Antibody design against a tetratricopeptide repeat protein 1-like target

The site on this tetratricopeptide repeat protein 1-like target, from Pentapetalae, posed a problem of mixed chemistry. Its helices and loops placed lysine, arginine and glutamate beside leucine, isoleucine and proline, so an antibody Fv had to cover nonpolar surface while accommodating nearby charges. Nothing here was made or assayed; all structures and outcomes were computed.

Target: MHLNKEKYDNTVKECTKALDLNPVYIKALVRRGEAHEKLEHFEEAIADMKKILEIDPSNDQARKAIRRLEPLAAEKREMMKR

Starting Fv: VH: QVQLQESGPGLVAPSQSLSITCTVSGFPLSSYVINWVRQPPGKGLEWLGMILIDGETHYNSALKSRLSISKDNSKSQVFLKMNSLHTDDTARYYCARLHVTALGYWGQGTTLTVSS VL: DIVLTQSPASLSASVGETVTITCRASGNIEDDLAWYQQKQGKSPQLLVYYASSLFDGVPSRFSGSGSGTQYSLKINSLQPDDFGSYYCQHGYSHQGTFGGGTKLEIK

Backbone model:
């Protein structure tokens, strides 16, 4: 069991609580997306970046993150086929 | 259910001003970006502008000098105003809500005719 | 401002055919490209957003592709309900520019 996994799972929980109170809290979406990426939850990370773009269409960091994450999500989907 | 409905004056004389109201329901206006789009009869779609959740506005550069978008979150209303109307402003006017970077939810539109 | 050139302006096709509509941007729009369908007398409906993501409820015979400045909408196995007008739009850099449209007519 990775100590880092528990840290990132807790970050996801904390950010999710913050987003329940403020659904447009971009900083919480950034933190949750980064934690999801570290957990290799690439689809969830992409969803958080897309929500950032829905709130702030000019957010270049979110666009760059999606472009980086899409190949990782695709590779993981292929790896999970047996 | 996400709903948007436009209402406006229908017929306006040239040189007058337009005011159209978009009334939304099924979502909090404070959390979503709203866009305005128009379509002249028999022609394509033309983007007019948008209002961000914090009230910041952006406009079609060709129309910017004549457009104003505002909102009242407590009334769930977005307002489009356009000055110095011409007959070329005759169109169906839509409001729409963003889905990611695209317009996922549209009103049915309201027709404006600019004529003497 | 980044303009979109959509082609063709009109297209005739038969039920069961596959068609492709293209949209070219005057600058890089970073996959911020959407496709809409509009039937006569109706509001536009979102088909594809962010270049290739299908909107909820859109049949899988619709697909979007492309990157940078060149994008396409593909419609496989045309159905009678698919005839109408199609528009591309980008939302890059606080713009919301539409392409000129493509009218897809039954042959």
């Amino acid at each position: 069991m990775h100590l880092n996994k528990e840290k990132y799972d807790n970050t996801v929980k904390e950010c999710t609580k913050a987003l329940d109170l403020n659904p447009v809290y971009i900083k919480a979406l950034v933190r949750r997306g980064e934690a999801h990426e570290k957990l290799e939850h690439f689809e969830e990370a992409i969803a958080d970046m897309k929500k950032i773009l829905e709130i702030d269409p000019s957010n270049d960091q979110a666009r760059k993150a999606i472009r980086r994450l899409e190949p990782l999500a695709a590779e993981k989907r292929e790896m999970m086929k047996r | 259910q996400v709903q948007l409905q436009e209402s406006g004056p229908g017929l306006v004389a040239p040189s007058q001003s337009l005011s159209i109201t978009c009334t939304v329901s099924g979502f909090p206006l404070s959390s979503y970006v709203i866009n305005w789009v128009r379509q002249p009869p028999g022609k394509g779609l033309e983007w007019l502008g948008m209002i961000l959740i914090d009230g910041e506005t952006h406009y079609n550069s060709a129309l910017k000098s004549r457009l104003s978008i505002s909102k009242d979150n407590s009334k769930s209303q977005v307002f489009l105003k356009m000055n110095s109307l011409h007959t070329d402003d005759t169109a169906r006017y839509y409001c729409a809500r963003l889905h990611v970077t695209a317009l996922g939810y549209w009103g049915q539109g309201t027709t404006l005719t600019v004529s003497s | 401002d980044i303009v979109l050139t959509q082609s063709p302006a009109s297209l005739s096709a038969s039920v069961g055919e596959t068609v492709t509509i293209t949209c070219r941007a005057s600058g890089n729009i970073e996959d911020d490209l959407a496709w809409y369908q509009q039937k006569q007398g109706k509001s536009p409906q979102l088909l594809v957003y962010y270049a290739s993501s299908l909107f909820d409820g859109v049949p899988s015979r619709f697909s979007g592709s492309g990157s940078g400045t060149q994008y396409s909408l593909k419609i496989n196995s045309l159905q009678p309900d698919d005839f109408g007008s199609y528009y591309c739009q980008h939302g890059y850099s606080h713009q919301g520019t539409f392409g000129g449209g493509t009218k897809l007519e039954i042959k």

H: and L: mark the antibody's heavy and light chains, and unprefixed residues belong to the target. Numbering is sequential along each chain. Each round changed the reference, the best design up to that point.

1. H:V33I enlarged a CDR-H1 valine that only grazed Glu54 and Ile55. Predicted binding was stronger, and the variant became the reference. H:Ile33 packed against Pro57, probably helped by its extra reach, although H:Ile53 lost Val24 and L:His94 lost its hydrogen bond to Ser58.

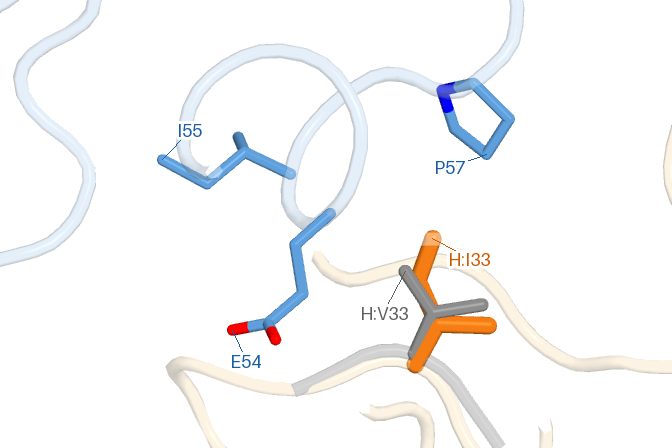
H:V33I is shown near Glu54, Ile55 and Pro57, with the old side chain gray, the new one orange and target residues blue. The close-ups each come from a single predicted structure, whose polar contacts are dashed; some don't hold up in repeat predictions, and the text doesn't count them.

2. H:I53V/L:E30L altered a CDR-H2 isoleucine resting on Ile55 and a CDR-L1 glutamate paired with Arg67. Predicted binding was about the same, so the reference stayed. H:Val53 hardly reached Ile55, L:Leu30 lay against Arg63, and L:Tyr92 gained packing and a hydrogen bond with Asp60. New contacts may have offset the lost salt bridge.

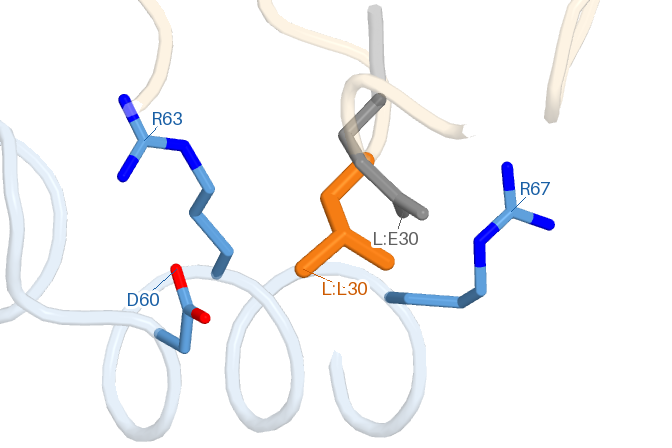
L:E30L is shown with Asp60, Arg63 and Arg67.

3. L:D32E/L:S93I changed a CDR-L1 aspartate that packed and formed a salt bridge with Arg63, and a CDR-L3 serine with no steady contact. The pair outperformed the reference in silico and was carried forward. L:Glu32 kept both interactions, while L:Ile93 reached Pro57. Nearby, L:Tyr50 shifted its packing from Leu53 to Lys50, and L:Ser53 lost its hydrogen bond to Lys50. Either the longer acid or the added nonpolar surface could have helped.

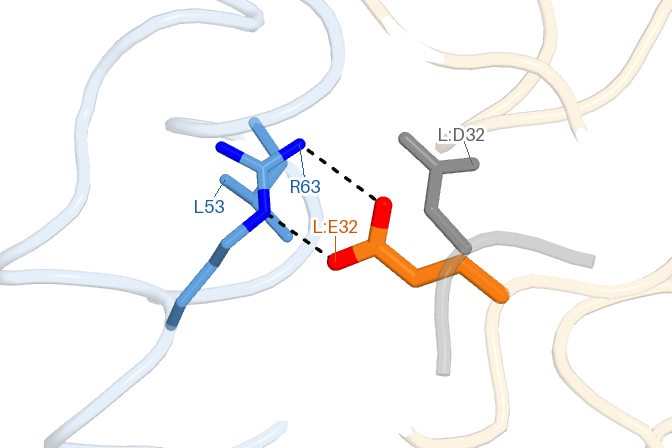
L:D32E is shown with Leu53 and Arg63.

4. H:L98R replaced a CDR-H3 leucine that packed on Glu54. Predicted binding strengthened, making this the new reference. H:Arg98 packed on Glu54 and Pro57 and hydrogen-bonded to the backbone of Leu53 and Glu54. Arginine likely suited this spot because its long stem could pack while its tip donated hydrogen bonds to carbonyls near the helix end. H:Ile33 also gained Ile55, H:Ile53 regained Val24, and L:His94 took over from L:Ile93 at Pro57.

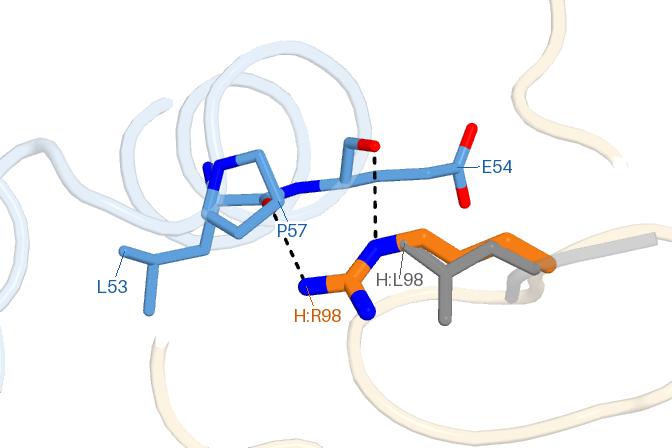
H:L98R is shown with Leu53, Glu54 and Pro57.

5. H:I33A shortened the side chain covering Ile55 and Pro57. The variant underperformed in silico and was dropped. H:Ala33 made no consistent contact, and H:Thr101 lost Leu53. A lone methyl group was probably too small to reach this nonpolar patch.

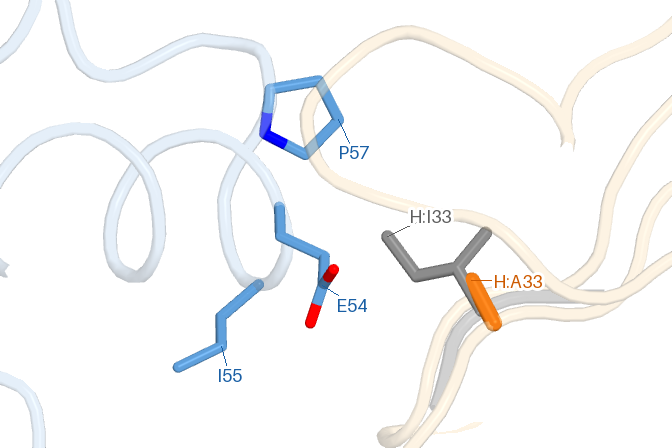
H:I33A is shown with Glu54, Ile55 and Pro57.

6. L:E32Q put a neutral amide in place of the acid paired with Arg63. Predicted binding was far weaker, and the reference stood. L:Gln32 merely brushed Ile55, while H:Ile33, H:Thr101 and L:Tyr92 lost their packing on Ile55, Leu53 and Arg63, respectively. Since glutamine and glutamate are nearly the same size, the charge probably helped hold the whole pose.

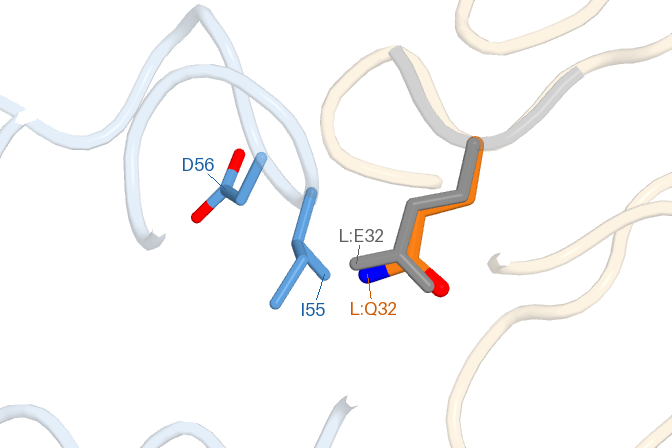
L:E32Q is shown with Ile55 and Asp56, the old binder laid onto the new pose.

7. L:Y50D exchanged a CDR-L2 tyrosine that lay against Lys50 and Ile66. It underperformed by a wide margin in silico and was discarded. L:Asp50 formed a salt bridge with Lys50, but the ring's packing was gone and H:Thr101 lost Leu53. The ion pair apparently could not replace a broad aromatic surface.

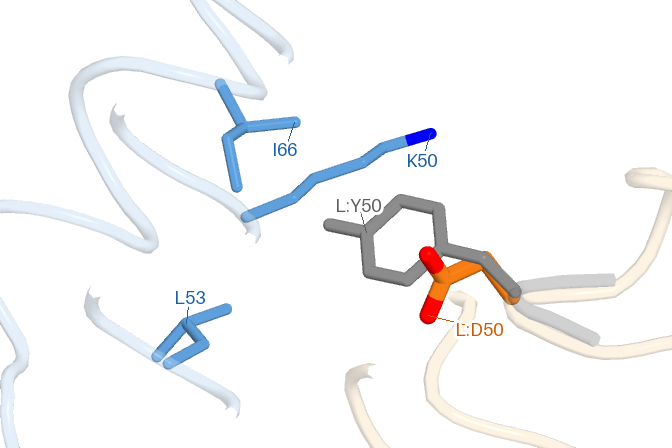
L:Y50D is shown with Lys50, Leu53 and Ile66.

8. H:S31R/L:Y50H changed a CDR-H1 serine at the fringe of Pro23 and Val24, along with the same tyrosine on Lys50 and Ile66. Predicted binding was much weaker, and neither change was kept. No reliable pose emerged, so contacts could not explain the loss. Histidine's smaller, more polar ring may have packed poorly, but the arginine could equally have been responsible.

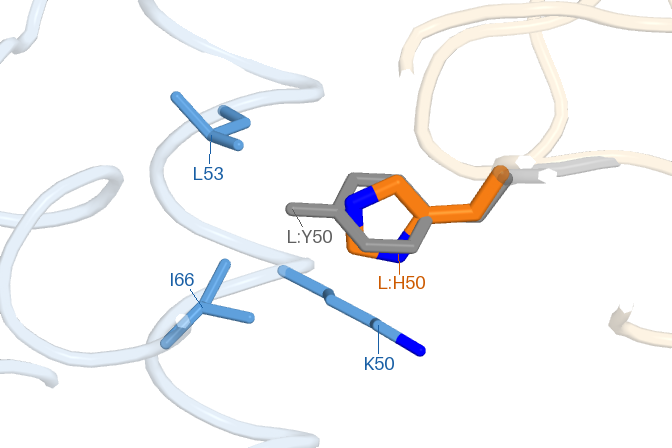
L:Y50H is shown with Lys50, Leu53 and Ile66, the variant laid onto the earlier design's pose.

9. H:I33V restored the starting residue where isoleucine touched Ile55 and Pro57. The variant ran about level in silico, and the reference kept isoleucine. H:Val33 again only skimmed Glu54 and Ile55, and H:Thr101 lost Leu53. The contacts did not explain the tie; the advantage seen in round 1 may have mattered less once the later changes were present.

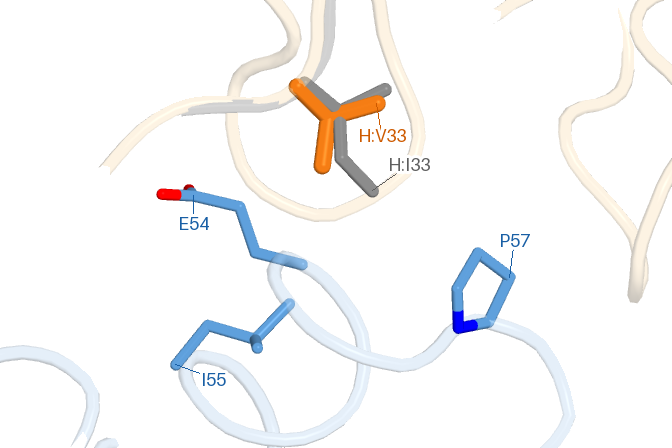
H:I33V is shown with Glu54, Ile55 and Pro57.

10. L:Y50W/L:H94S replaced the tyrosine on Lys50 and Ile66 and a CDR-L3 histidine on Pro57. With predicted binding essentially unchanged, the reference remained. L:Trp50 covered Lys50, Leu53 and Ile66 and hydrogen-bonded to Glu70. L:Ser94 had no lasting contact, though H:Met50 picked up Pro57. A larger ring evidently fitted, but any benefit may have been masked by the histidine's removal.

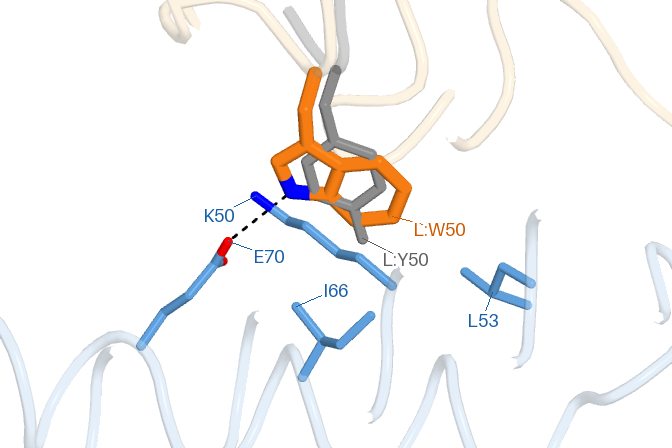
L:Y50W is shown with Lys50, Leu53, Ile66 and Glu70.

11. H:R98E reversed the charge of the residue that packed on Glu54 and Pro57 and bonded to the Leu53 and Glu54 backbone. Far weaker predicted binding ruled it out. The pose was too uncertain to assign contacts. A carboxylate cannot donate those hydrogen bonds and would probably have been repelled by Glu54.

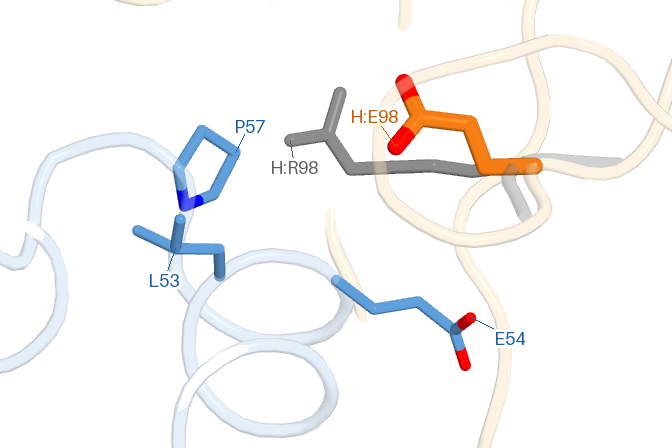
H:R98E is shown with Leu53, Glu54 and Pro57, the variant laid onto the earlier design's pose.

12. H:R98Y/H:V100Y replaced that same arginine and a CDR-H3 valine that packed on Lys50 and hydrogen-bonded to Glu54 through its backbone. The pair underperformed severely in silico and was set aside. Again there was no dependable pose. Losing the arginine's bonds or crowding the loop with rings could each have contributed.

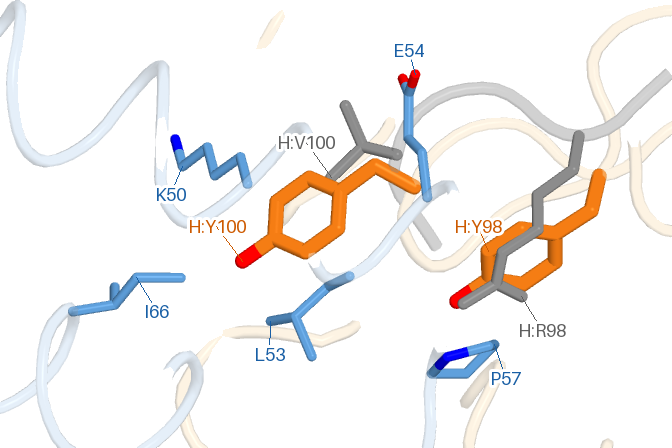
H:R98Y/H:V100Y is shown with Lys50, Leu53, Glu54, Pro57 and Ile66.

13. L:S53D/L:I93D put acids in place of a CDR-L2 serine in faint contact with Lys50 and the isoleucine now resting on Ser58. Predicted binding held about steady, leaving the reference in place. L:Asp53 paired with Lys50, while L:Asp93 only grazed Pro57, Ser58 and Arg63. The new salt bridge may have balanced lost packing, or both may have mattered little.

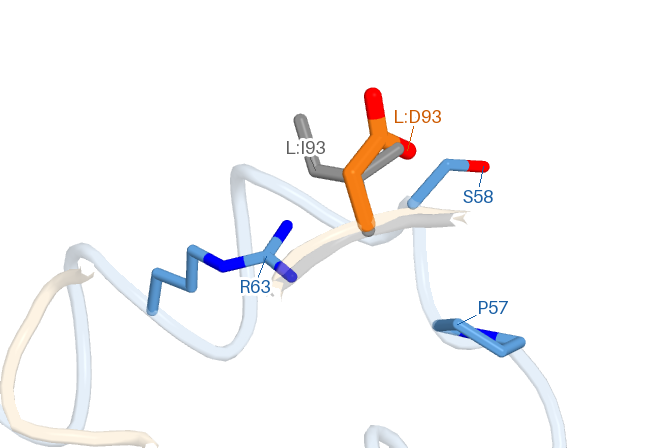
L:I93D is shown with Pro57, Ser58 and Arg63.

14. H:L52G/L:I93M changed a CDR-H2 leucine on Pro57 and the isoleucine on Ser58. The result was comparable to the reference in silico and was not adopted. H:Gly52 made no regular contact, whereas L:Met93 still packed on Ser58. The leucine may have been dispensable because other side chains also covered Pro57.

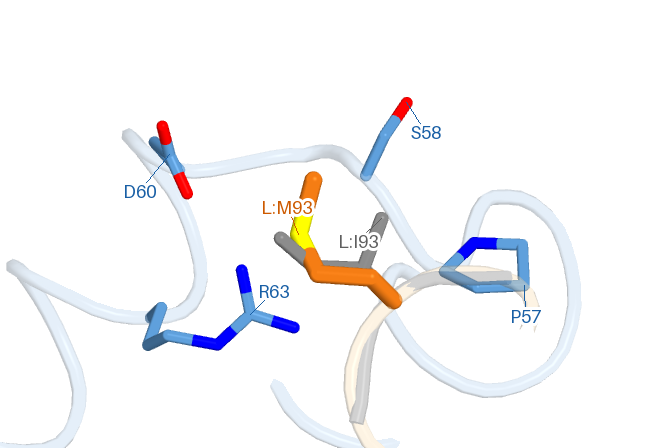
L:I93M is shown with Pro57, Ser58, Asp60 and Arg63.

15. H:I53L swapped the isoleucine on Val24 and Ile55 for its isomer. Predicted binding did not appreciably change, and isoleucine was retained. H:Leu53 touched the same two residues, suggesting that branching mattered little there.

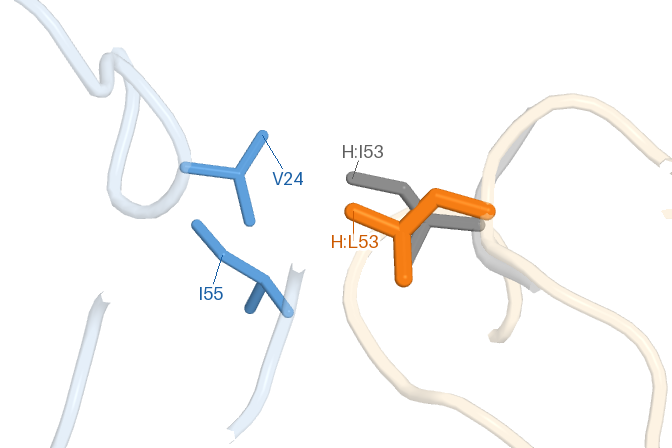
H:I53L is shown with Val24 and Ile55.

The best design overall came from round 4 and carried H:V33I/H:L98R/L:D32E/L:S93I. Its predicted binding was far stronger than the start's, and its interface was modelled with confidence.

Final Fv: VH: QVQLQESGPGLVAPSQSLSITCTVSGFPLSSYIINWVRQPPGKGLEWLGMILIDGETHYNSALKSRLSISKDNSKSQVFLKMNSLHTDDTARYYCARRHVTALGYWGQGTTLTVSS VL: DIVLTQSPASLSASVGETVTITCRASGNIEDELAWYQQKQGKSPQLLVYYASSLFDGVPSRFSGSGSGTQYSLKINSLQPDDFGSYYCQHGYIHQGTFGGGTKLEIK

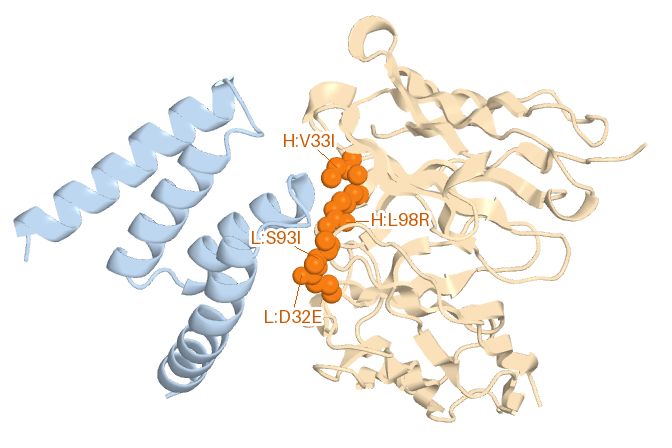
The final complex is shown with the target pale blue, the binder pale orange and side chains differing from the start as orange spheres.

For this target, the predictions favored arginine at H:98, packing on Glu54 and Pro57 and bonding to the Leu53 and Glu54 backbone; an acid at L:32, facing Arg63; and a large aromatic at L:50, across Lys50 and Ile66. Beside Ile55 and Pro57, they favored a branched nonpolar residue at H:33, with isoleucine ahead early and valine comparable later. H:53 accepted isoleucine or leucine, while L:30, H:52, L:53, L:93 and L:94 appeared more forgiving, though they were varied only in pairs.

The predictions disfavored an acid at H:98, a neutral amide at L:32, alanine at H:33 and trading the L:50 ring for a salt bridge. H:S31R/L:Y50H and H:R98Y/H:V100Y were also combinations to avoid, with the share of each change unresolved.